Student: The site on this archaeal winged helix-turn-helix transcriptional regulator mixes exposed hydrophobic side chains with arginines and glutamates. How does a 93-residue minibinder cover the greasy parts while satisfying the charges?

The target: MSIDGVIRYSDCLINIVMVADAGCENMVTDKVKRELEMLKRHLIILKHVMENEPIGILKLAEETGIPSHKVRYSLRVLEQEGLIAASAPGAVTTERTEAFLRDLDIAIDGLQETVRGLKEIKLER

The starting binder: GEEEEFERELEKDVELNGPYGREAAAFAEVARTGSEAALEAARRRIAKKLSGEQVELVLAILRELMRARSVRERRRYFFAAVDLFLEFMMQNQ

A model of the two together, with the target as the first chain:
Amino acid sequence: MSIDGVIRYSDCLINIVMVADAGCENMVTDKVKRELEMLKRHLIILKHVMENEPIGILKLAEETGIPSHKVRYSLRVLEQEGLIAASAPGAVTTERTEAFLRDLDIAIDGLQETVRGLKEIKLER
Amino acid sequence: GEEEEFERELEKDVELNGPYGREAAAFAEVARTGSEAALEAARRRIAKKLSGEQVELVLAILRELMRARSVRERRRYFFAAVDLFLEFMMQNQ
């Protein structure tokens, strides 16, 4: 699965959680939704680094519409995971990026299965 | 500790800004020294790209950075200054 496909899939997972939560505010699921939204943001930024490396915070903010402080945060997360490196002209990907994308596909499939399983839990009286 | 982590954050942010790394580096020097010389160097660098009014807004944040006592406040003002500069760069394009 390409990184474009993973990003669309992450958006689908977020939408599934929103539909399951429709009709009322639910603090129990809000944290999970926020974590999925952060994951989506990290992947969008990684995608743009992959396509346009080397690239800096301003250009990433312009291309993604993501505010610069969130771009900075995502770049730090990606750098801590070894998926990008800082360099004088900006962020670049590393050798680990391809392996990450292969492992990410499997991880997203697992998340999808977990979310599907939540709907099987019947909370009725 | 906190000072060493902040120094690493400053160095990383200079690189992550890419073509605007020199401006981030000038702001980082204000954070390190708190000196009027560093502030003036930062002013001269951003004045090449921003209007006078925009420059004064960024400098107001850098002056707060110079006055800050804690690492947490210095971190907040440093990143606010960089982010405001980048916002003005996007507006001016």
């Amino acid at each position: 699965m390409s990184i474009d496909g993973v990003i669309r899939y992450s958006d689908c997972l977020i939408n599934i959680v929103m539909v399951a939560d429709a009709g009322c505010e639910n603090m129990v699921t809000d944290k999970v939704k926020r974590e999925l939204e952060m994951l989506k943001r990290h992947l969008i930024i990684l995608k743009h680094v992959m396509e346009n490396e080397p690239i800096g915070i301003l250009k990433l903010a312009e291309e993604t519409g993501i505010p610069s402080h969130k771009v900075r945060y995502s770049l730090r997360v990606l750098e801590q995971e070894g998926l990008i490196a800082a360099s004088a002209p900006g962020a670049v990907t590393t050798e680990r990026t391809e392996a990450f994308l292969r492992d990410l596909d499997i991880a997203i499939d697992g998340l999808q299965e977990t979310v599907r399983g939540l709907k099987e839990i019947k909370l009725e009286r | 500790g906190e000072e060493e982590e902040f120094e690493r954050e400053l160095e990383k942010d200079v690189e992550l800004n890419g073509p605007y790394g020199r401006e981030a580096a000038a702001f980082a020097e204000v954070a390190r020294t708190g000196s009027e010389a560093a502030l003036e160097a930062a002013r001269r660098r951003i004045a090449k790209k921003l209007s006078g009014e925009q420059v004064e807004l960024v400098l107001a944040i850098l002056r707060e950075l110079m006055r800050a006592r804690s690492v947490r406040e210095r971190r907040r003002y440093f990143f606010a200054a960089v982010d405001l500069f980048l916002e003005f760069m996007m507006q001016n394009q």

Tutor: We can take it mutation by mutation, comparing each variant with the reference, the best design so far. All structures and binding effects here come from computation, not measurement.

Student: Binder Leu86, in helix 5, rests against target Ile57 and Leu58. What does Leu86→Gly do to the interaction?

Tutor: It is predicted to loosen it greatly, leaving no reliable pose. Glycine probably uncovers the hydrophobic pair and destabilizes the helix.

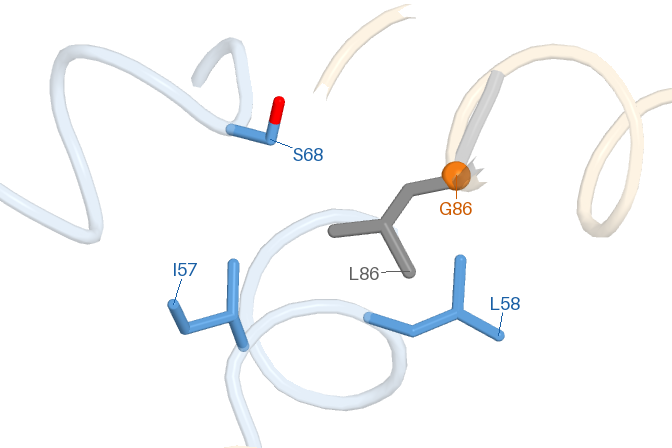
Leu86→Gly near target Ile57, Leu58 and Ser68, with old side chains gray, new ones orange and target residues blue. These views use one predicted model apiece and draw its polar contacts as dashes; the text follows the consensus of the predictions, so the two can differ.

Student: Phe79, also in helix 5, lies against target Arg72. What follows from Phe79→Val?

Tutor: Decline, and a steep predicted one. The binder's placement becomes uncertain, perhaps because valine cannot offer arginine a broad aromatic face.

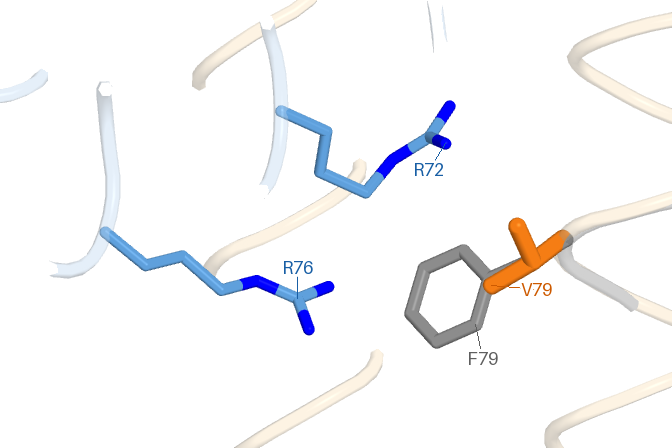
Phe79→Val with target Arg72 and Arg76.

Student: Asn17, in helix 1, grazes target Gly56 and Ile57. Does Asn17→Val compromise binding?

Tutor: Yes, severely in the prediction, with no dependable docking. Such slight contacts don't explain that; asparagine may help shape the helix end.

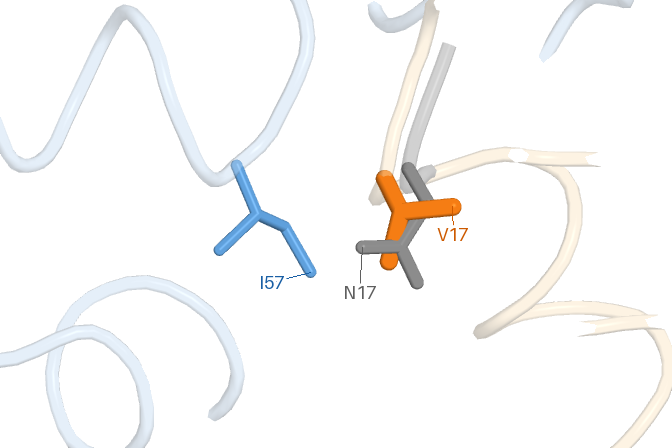
Asn17→Val beside target Ile57.

Student: Asp13, in helix 1, forms a salt bridge with target Arg72, while loop residue Gly18 skims target Gly56 and Ala88 through Gly90. Is Asp13→Glu/Gly18→Tyr a stronger or weaker binder?

Tutor: Neither; it is predicted to be comparable, and the reference stays. Glu13 keeps the bridge and Tyr18 meets target Pro89, but binder Leu16 loses target Leu75. Gains and losses may cancel.

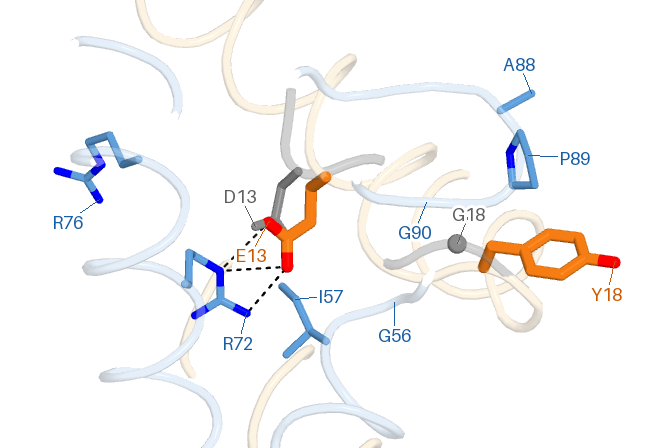
Asp13→Glu/Gly18→Tyr with target Arg72, Arg76, Pro89 and neighbors.

Student: Met90, in helix 5, touches target Leu58, Ala61 and Glu62. What does Met90→Phe do?

Tutor: It sharply loosens the modelled interaction, and no trustworthy pose emerges. A rigid ring probably fits poorly where methionine can bend.

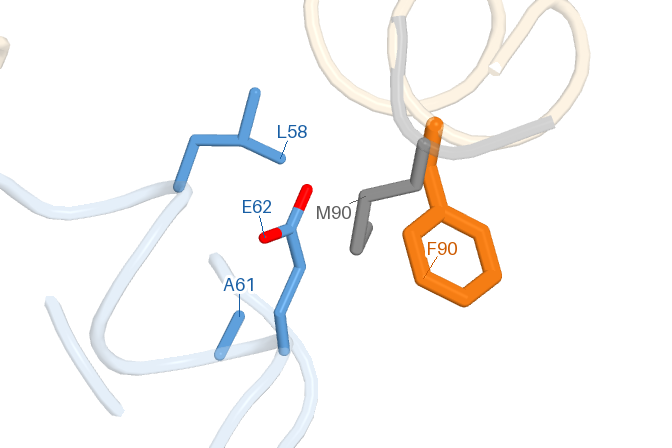
Met90→Phe with target Leu58, Ala61 and Glu62.

Student: Leu16, in helix 1, nestles among target Ile57, Leu75, Ala86 and Ala91, with a backbone hydrogen bond to Ile57. A verdict on Leu16→Gln?

Tutor: Decline. The predicted loss is large and the pose unresolved, likely because burying a polar amide in this hydrophobic pocket is costly.

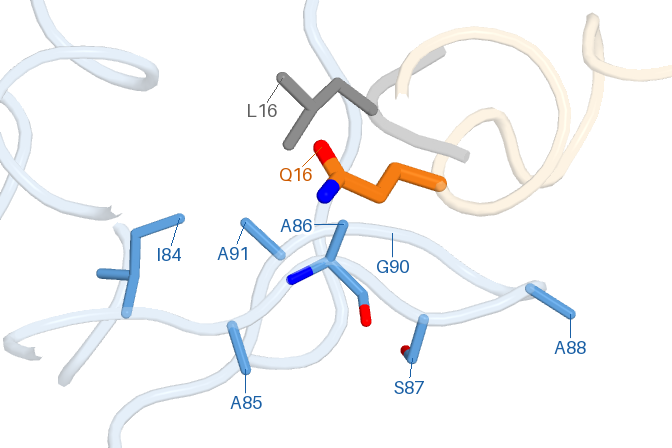
Leu16→Gln beside target Ile84 through Ala88, Gly90 and Ala91.

Student: Phe79 leans on target Arg72, and the binder's last residue, Gln93, hydrogen-bonds to target Glu62. Does Phe79→Leu/Gln93→Pro compromise binding?

Tutor: Yes, badly, according to the prediction, which finds no convincing arrangement. Losing the ring again is suspect, but proline also removes a hydrogen-bond donor, so neither can be blamed alone.

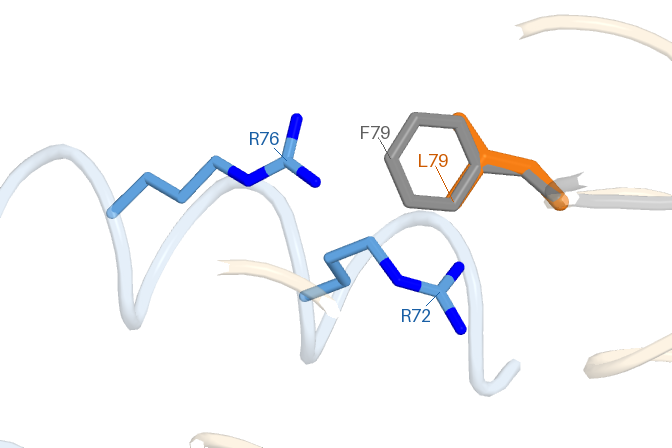
Phe79→Leu with target Arg72 and Arg76.

Student: Glu9, in helix 1, forms a salt bridge with target Arg76. Stronger or weaker with Glu9→Gln?

Tutor: Weaker, as computed. Gln9 only brushes Arg76. The shape is similar, so the missing charge probably matters.

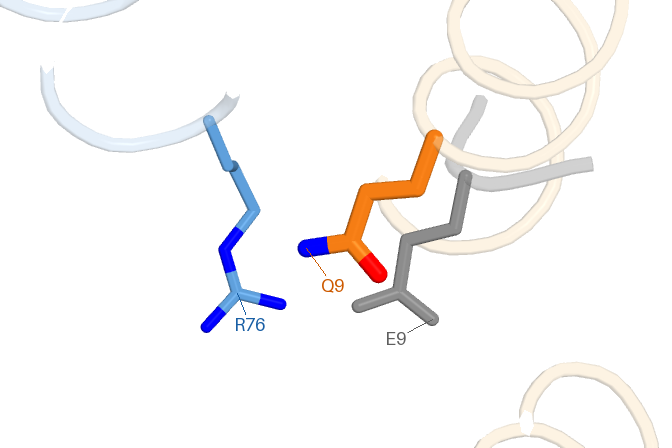
Glu9→Gln with target Arg76.

Student: What does Asp13→Glu do by itself, given aspartate's bridge to target Arg72?

Tutor: It loosens the predicted interaction, even though Glu13 bridges both Arg72 and Arg76. The contacts don't explain the loss, though a longer side chain may cost more to immobilize. This suggests Tyr18 compensated earlier.

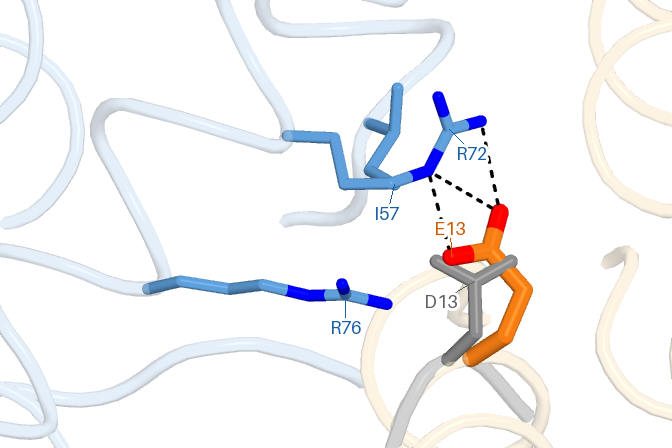
Asp13→Glu with target Ile57, Arg72 and Arg76.

Student: And a verdict on Asp13→Gln, at that same bridge?

Tutor: Decline, predicted to be severe, without a credible pose. Compared with glutamate, this points to charge as the main requirement and length as secondary.

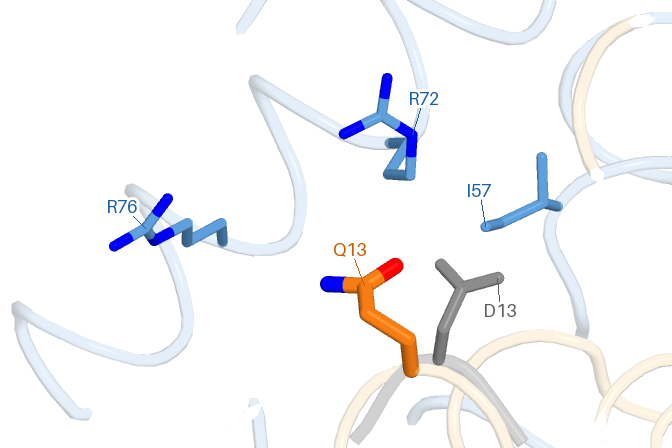
Asp13→Gln with target Ile57, Arg72 and Arg76.

Student: Pro19, in the loop after helix 1, lightly touches target Pro89. Does Pro19→Glu compromise binding?

Tutor: It doesn't; it strengthens predicted binding, and this variant becomes the reference. Glu19 has no lasting contact with the target, so the cause is unclear; the loop may settle more easily without proline.

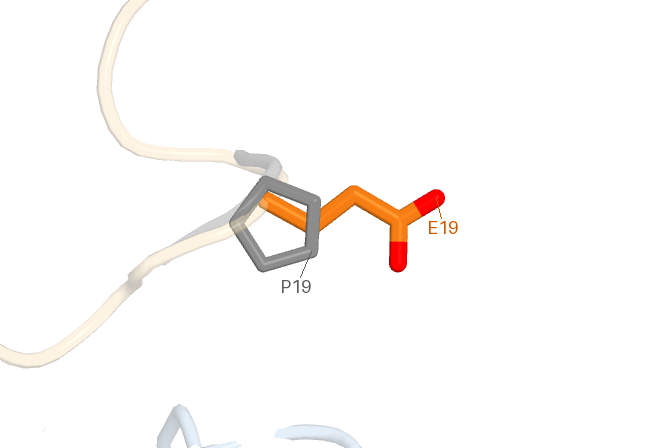
Pro19→Glu, with no target residue close enough to show.

Student: Gln93 hydrogen-bonds to target Glu62. Would Gln93→Asn be stronger or weaker?

Tutor: Neither; the prediction is much as before, so the reference stands. Asn93 scarcely reaches Glu62, suggesting that bond is dispensable. That adds suspicion to Phe79→Leu in the earlier pair, though proline remains untested alone.

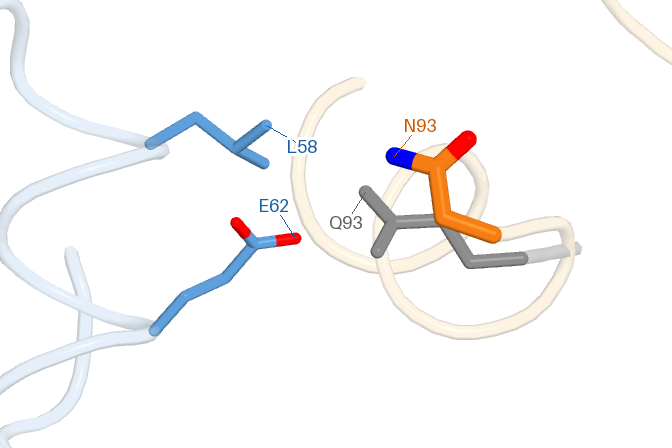
Gln93→Asn with target Leu58 and Glu62.

Student: Back to Leu86, against target Ile57 and Leu58. What does Leu86→Lys do?

Tutor: It greatly loosens the modelled interaction, leaving the pose in doubt. Lysine puts charge against a greasy patch near target Arg72. Taken with glycine, this suggests a need for nonpolar bulk.

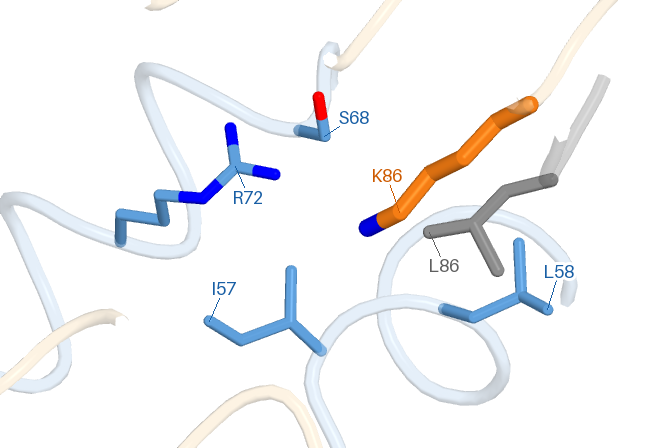
Leu86→Lys with target Ile57, Leu58, Ser68 and Arg72.

Student: Lys12, in helix 1, pairs with target Glu79 and lies along it and Ala86. A verdict on Lys12→Arg?

Tutor: Decline, by prediction. Arg12 keeps the salt bridge but loses the close packing against both residues, so lysine's fit apparently matters alongside its charge.

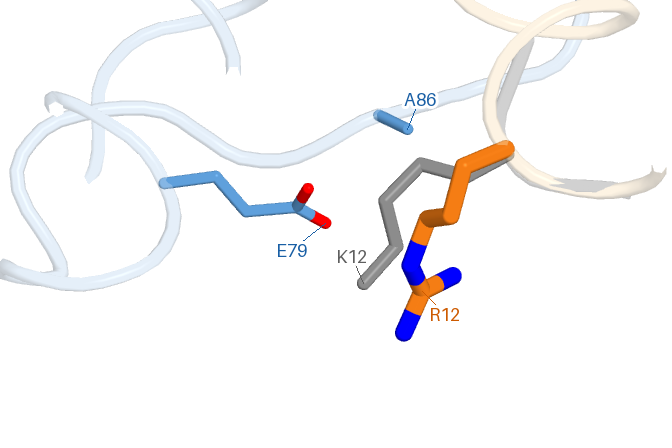
Lys12→Arg with target Glu79 and Ala86.

Student: Glu15, in helix 1, covers target Ala86, Ser87 and Ala88, and its backbone hydrogen-bonds to Gly90. Does Glu15→Leu compromise binding?

Tutor: No, it is expected to strengthen it, and the mutation joins Glu19 in the reference. Leu15 covers the same residues, though the hydrogen bond goes. This alanine-rich, uncharged surface plausibly prefers leucine to a carboxylate.

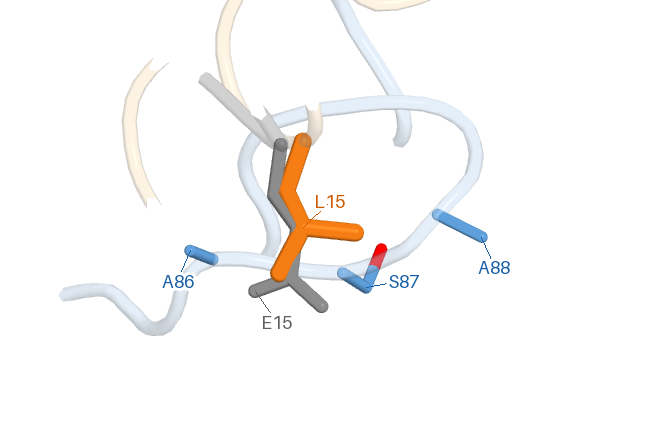
Glu15→Leu with target Ala86, Ser87 and Ala88.

Student: The binder's own Leu57, in helix 4, contacts target Met1 and Val6. Stronger or weaker with Leu57→Asn?

Tutor: Neither; predicted binding is comparable, and the reference keeps leucine. Asn57 makes no persistent target contact, so that packing appears peripheral.

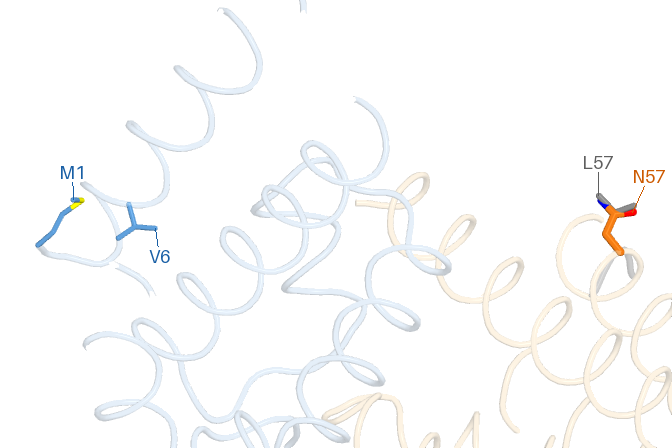
Binder Leu57→Asn with target Met1 and Val6.

Student: Leu16 occupies the pocket of target Ile57, Leu75, Ala86 and Ala91, and loop residue Tyr20 touches target Leu58. What does Leu16→Phe/Tyr20→Met do?

Tutor: It tightens the predicted interaction and becomes the reference. Phe16 keeps leucine's contacts and backbone hydrogen bond while also reaching target Glu79 and Ile84. Met20 still meets Leu58, and binder Leu57 loses target Met1. Fuller pocket filling is a plausible reason, but neither mutation is tested alone.

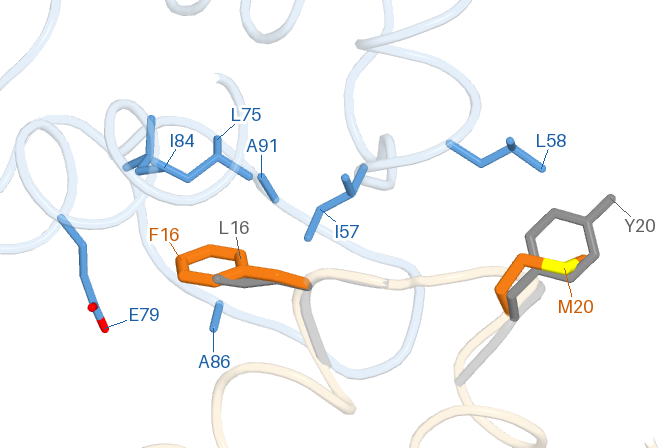
Leu16→Phe/Tyr20→Met with target Ile57, Leu58, Leu75, Glu79, Ile84, Ala86 and Ala91.

Student: Which design is best overall?

Tutor: The one carrying Glu15→Leu/Leu16→Phe/Pro19→Glu/Tyr20→Met. It is predicted to bind far better than the start, with a confidently modelled interface.

Its sequence: GEEEEFERELEKDVLFNGEMGREAAAFAEVARTGSEAALEAARRRIAKKLSGEQVELVLAILRELMRARSVRERRRYFFAAVDLFLEFMMQNQ

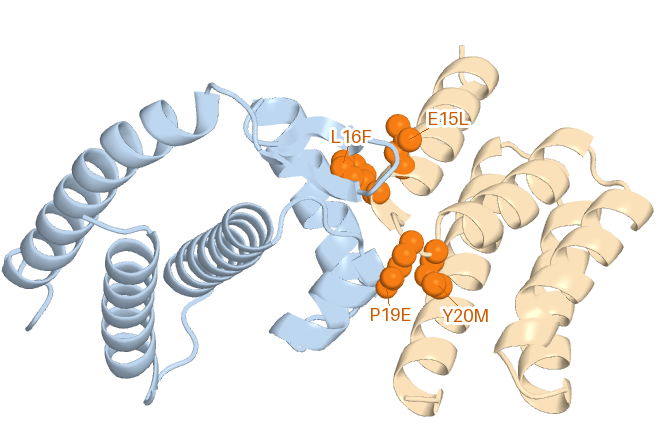
The final complex, with the target pale blue, the binder pale orange and mutated side chains as orange spheres.

Student: So what does this target want from a binder?

Tutor: The predictions favor hydrophobic cover flanked by well-fitted charges. Binder position 16 wants a large nonpolar side chain in the pocket by target Ile57 and Leu75, and position 15 suits leucine over target Ala86 through Ala88. Binder Leu86 and flexible Met90 cover target Leu58, joined by Met20 and Met89.

Target Arg72 favors the binder's short, acidic Asp13 and aromatic Phe79, with binder Asp83 supplying another salt bridge. Target Glu79 prefers lysine to arginine at binder position 12. An acid at position 9 is favored in the starting design, although its bridge to target Arg76 is not among the final contacts. Keep binder Asn17, and prefer glutamate to proline at 19.

The predictions disfavor polar groups or missing bulk at 16 and 86, neutralizing Asp13, shrinking Phe79 and placing a rigid ring at 90. Binder positions 57 and 93 appear more forgiving, each tolerating asparagine.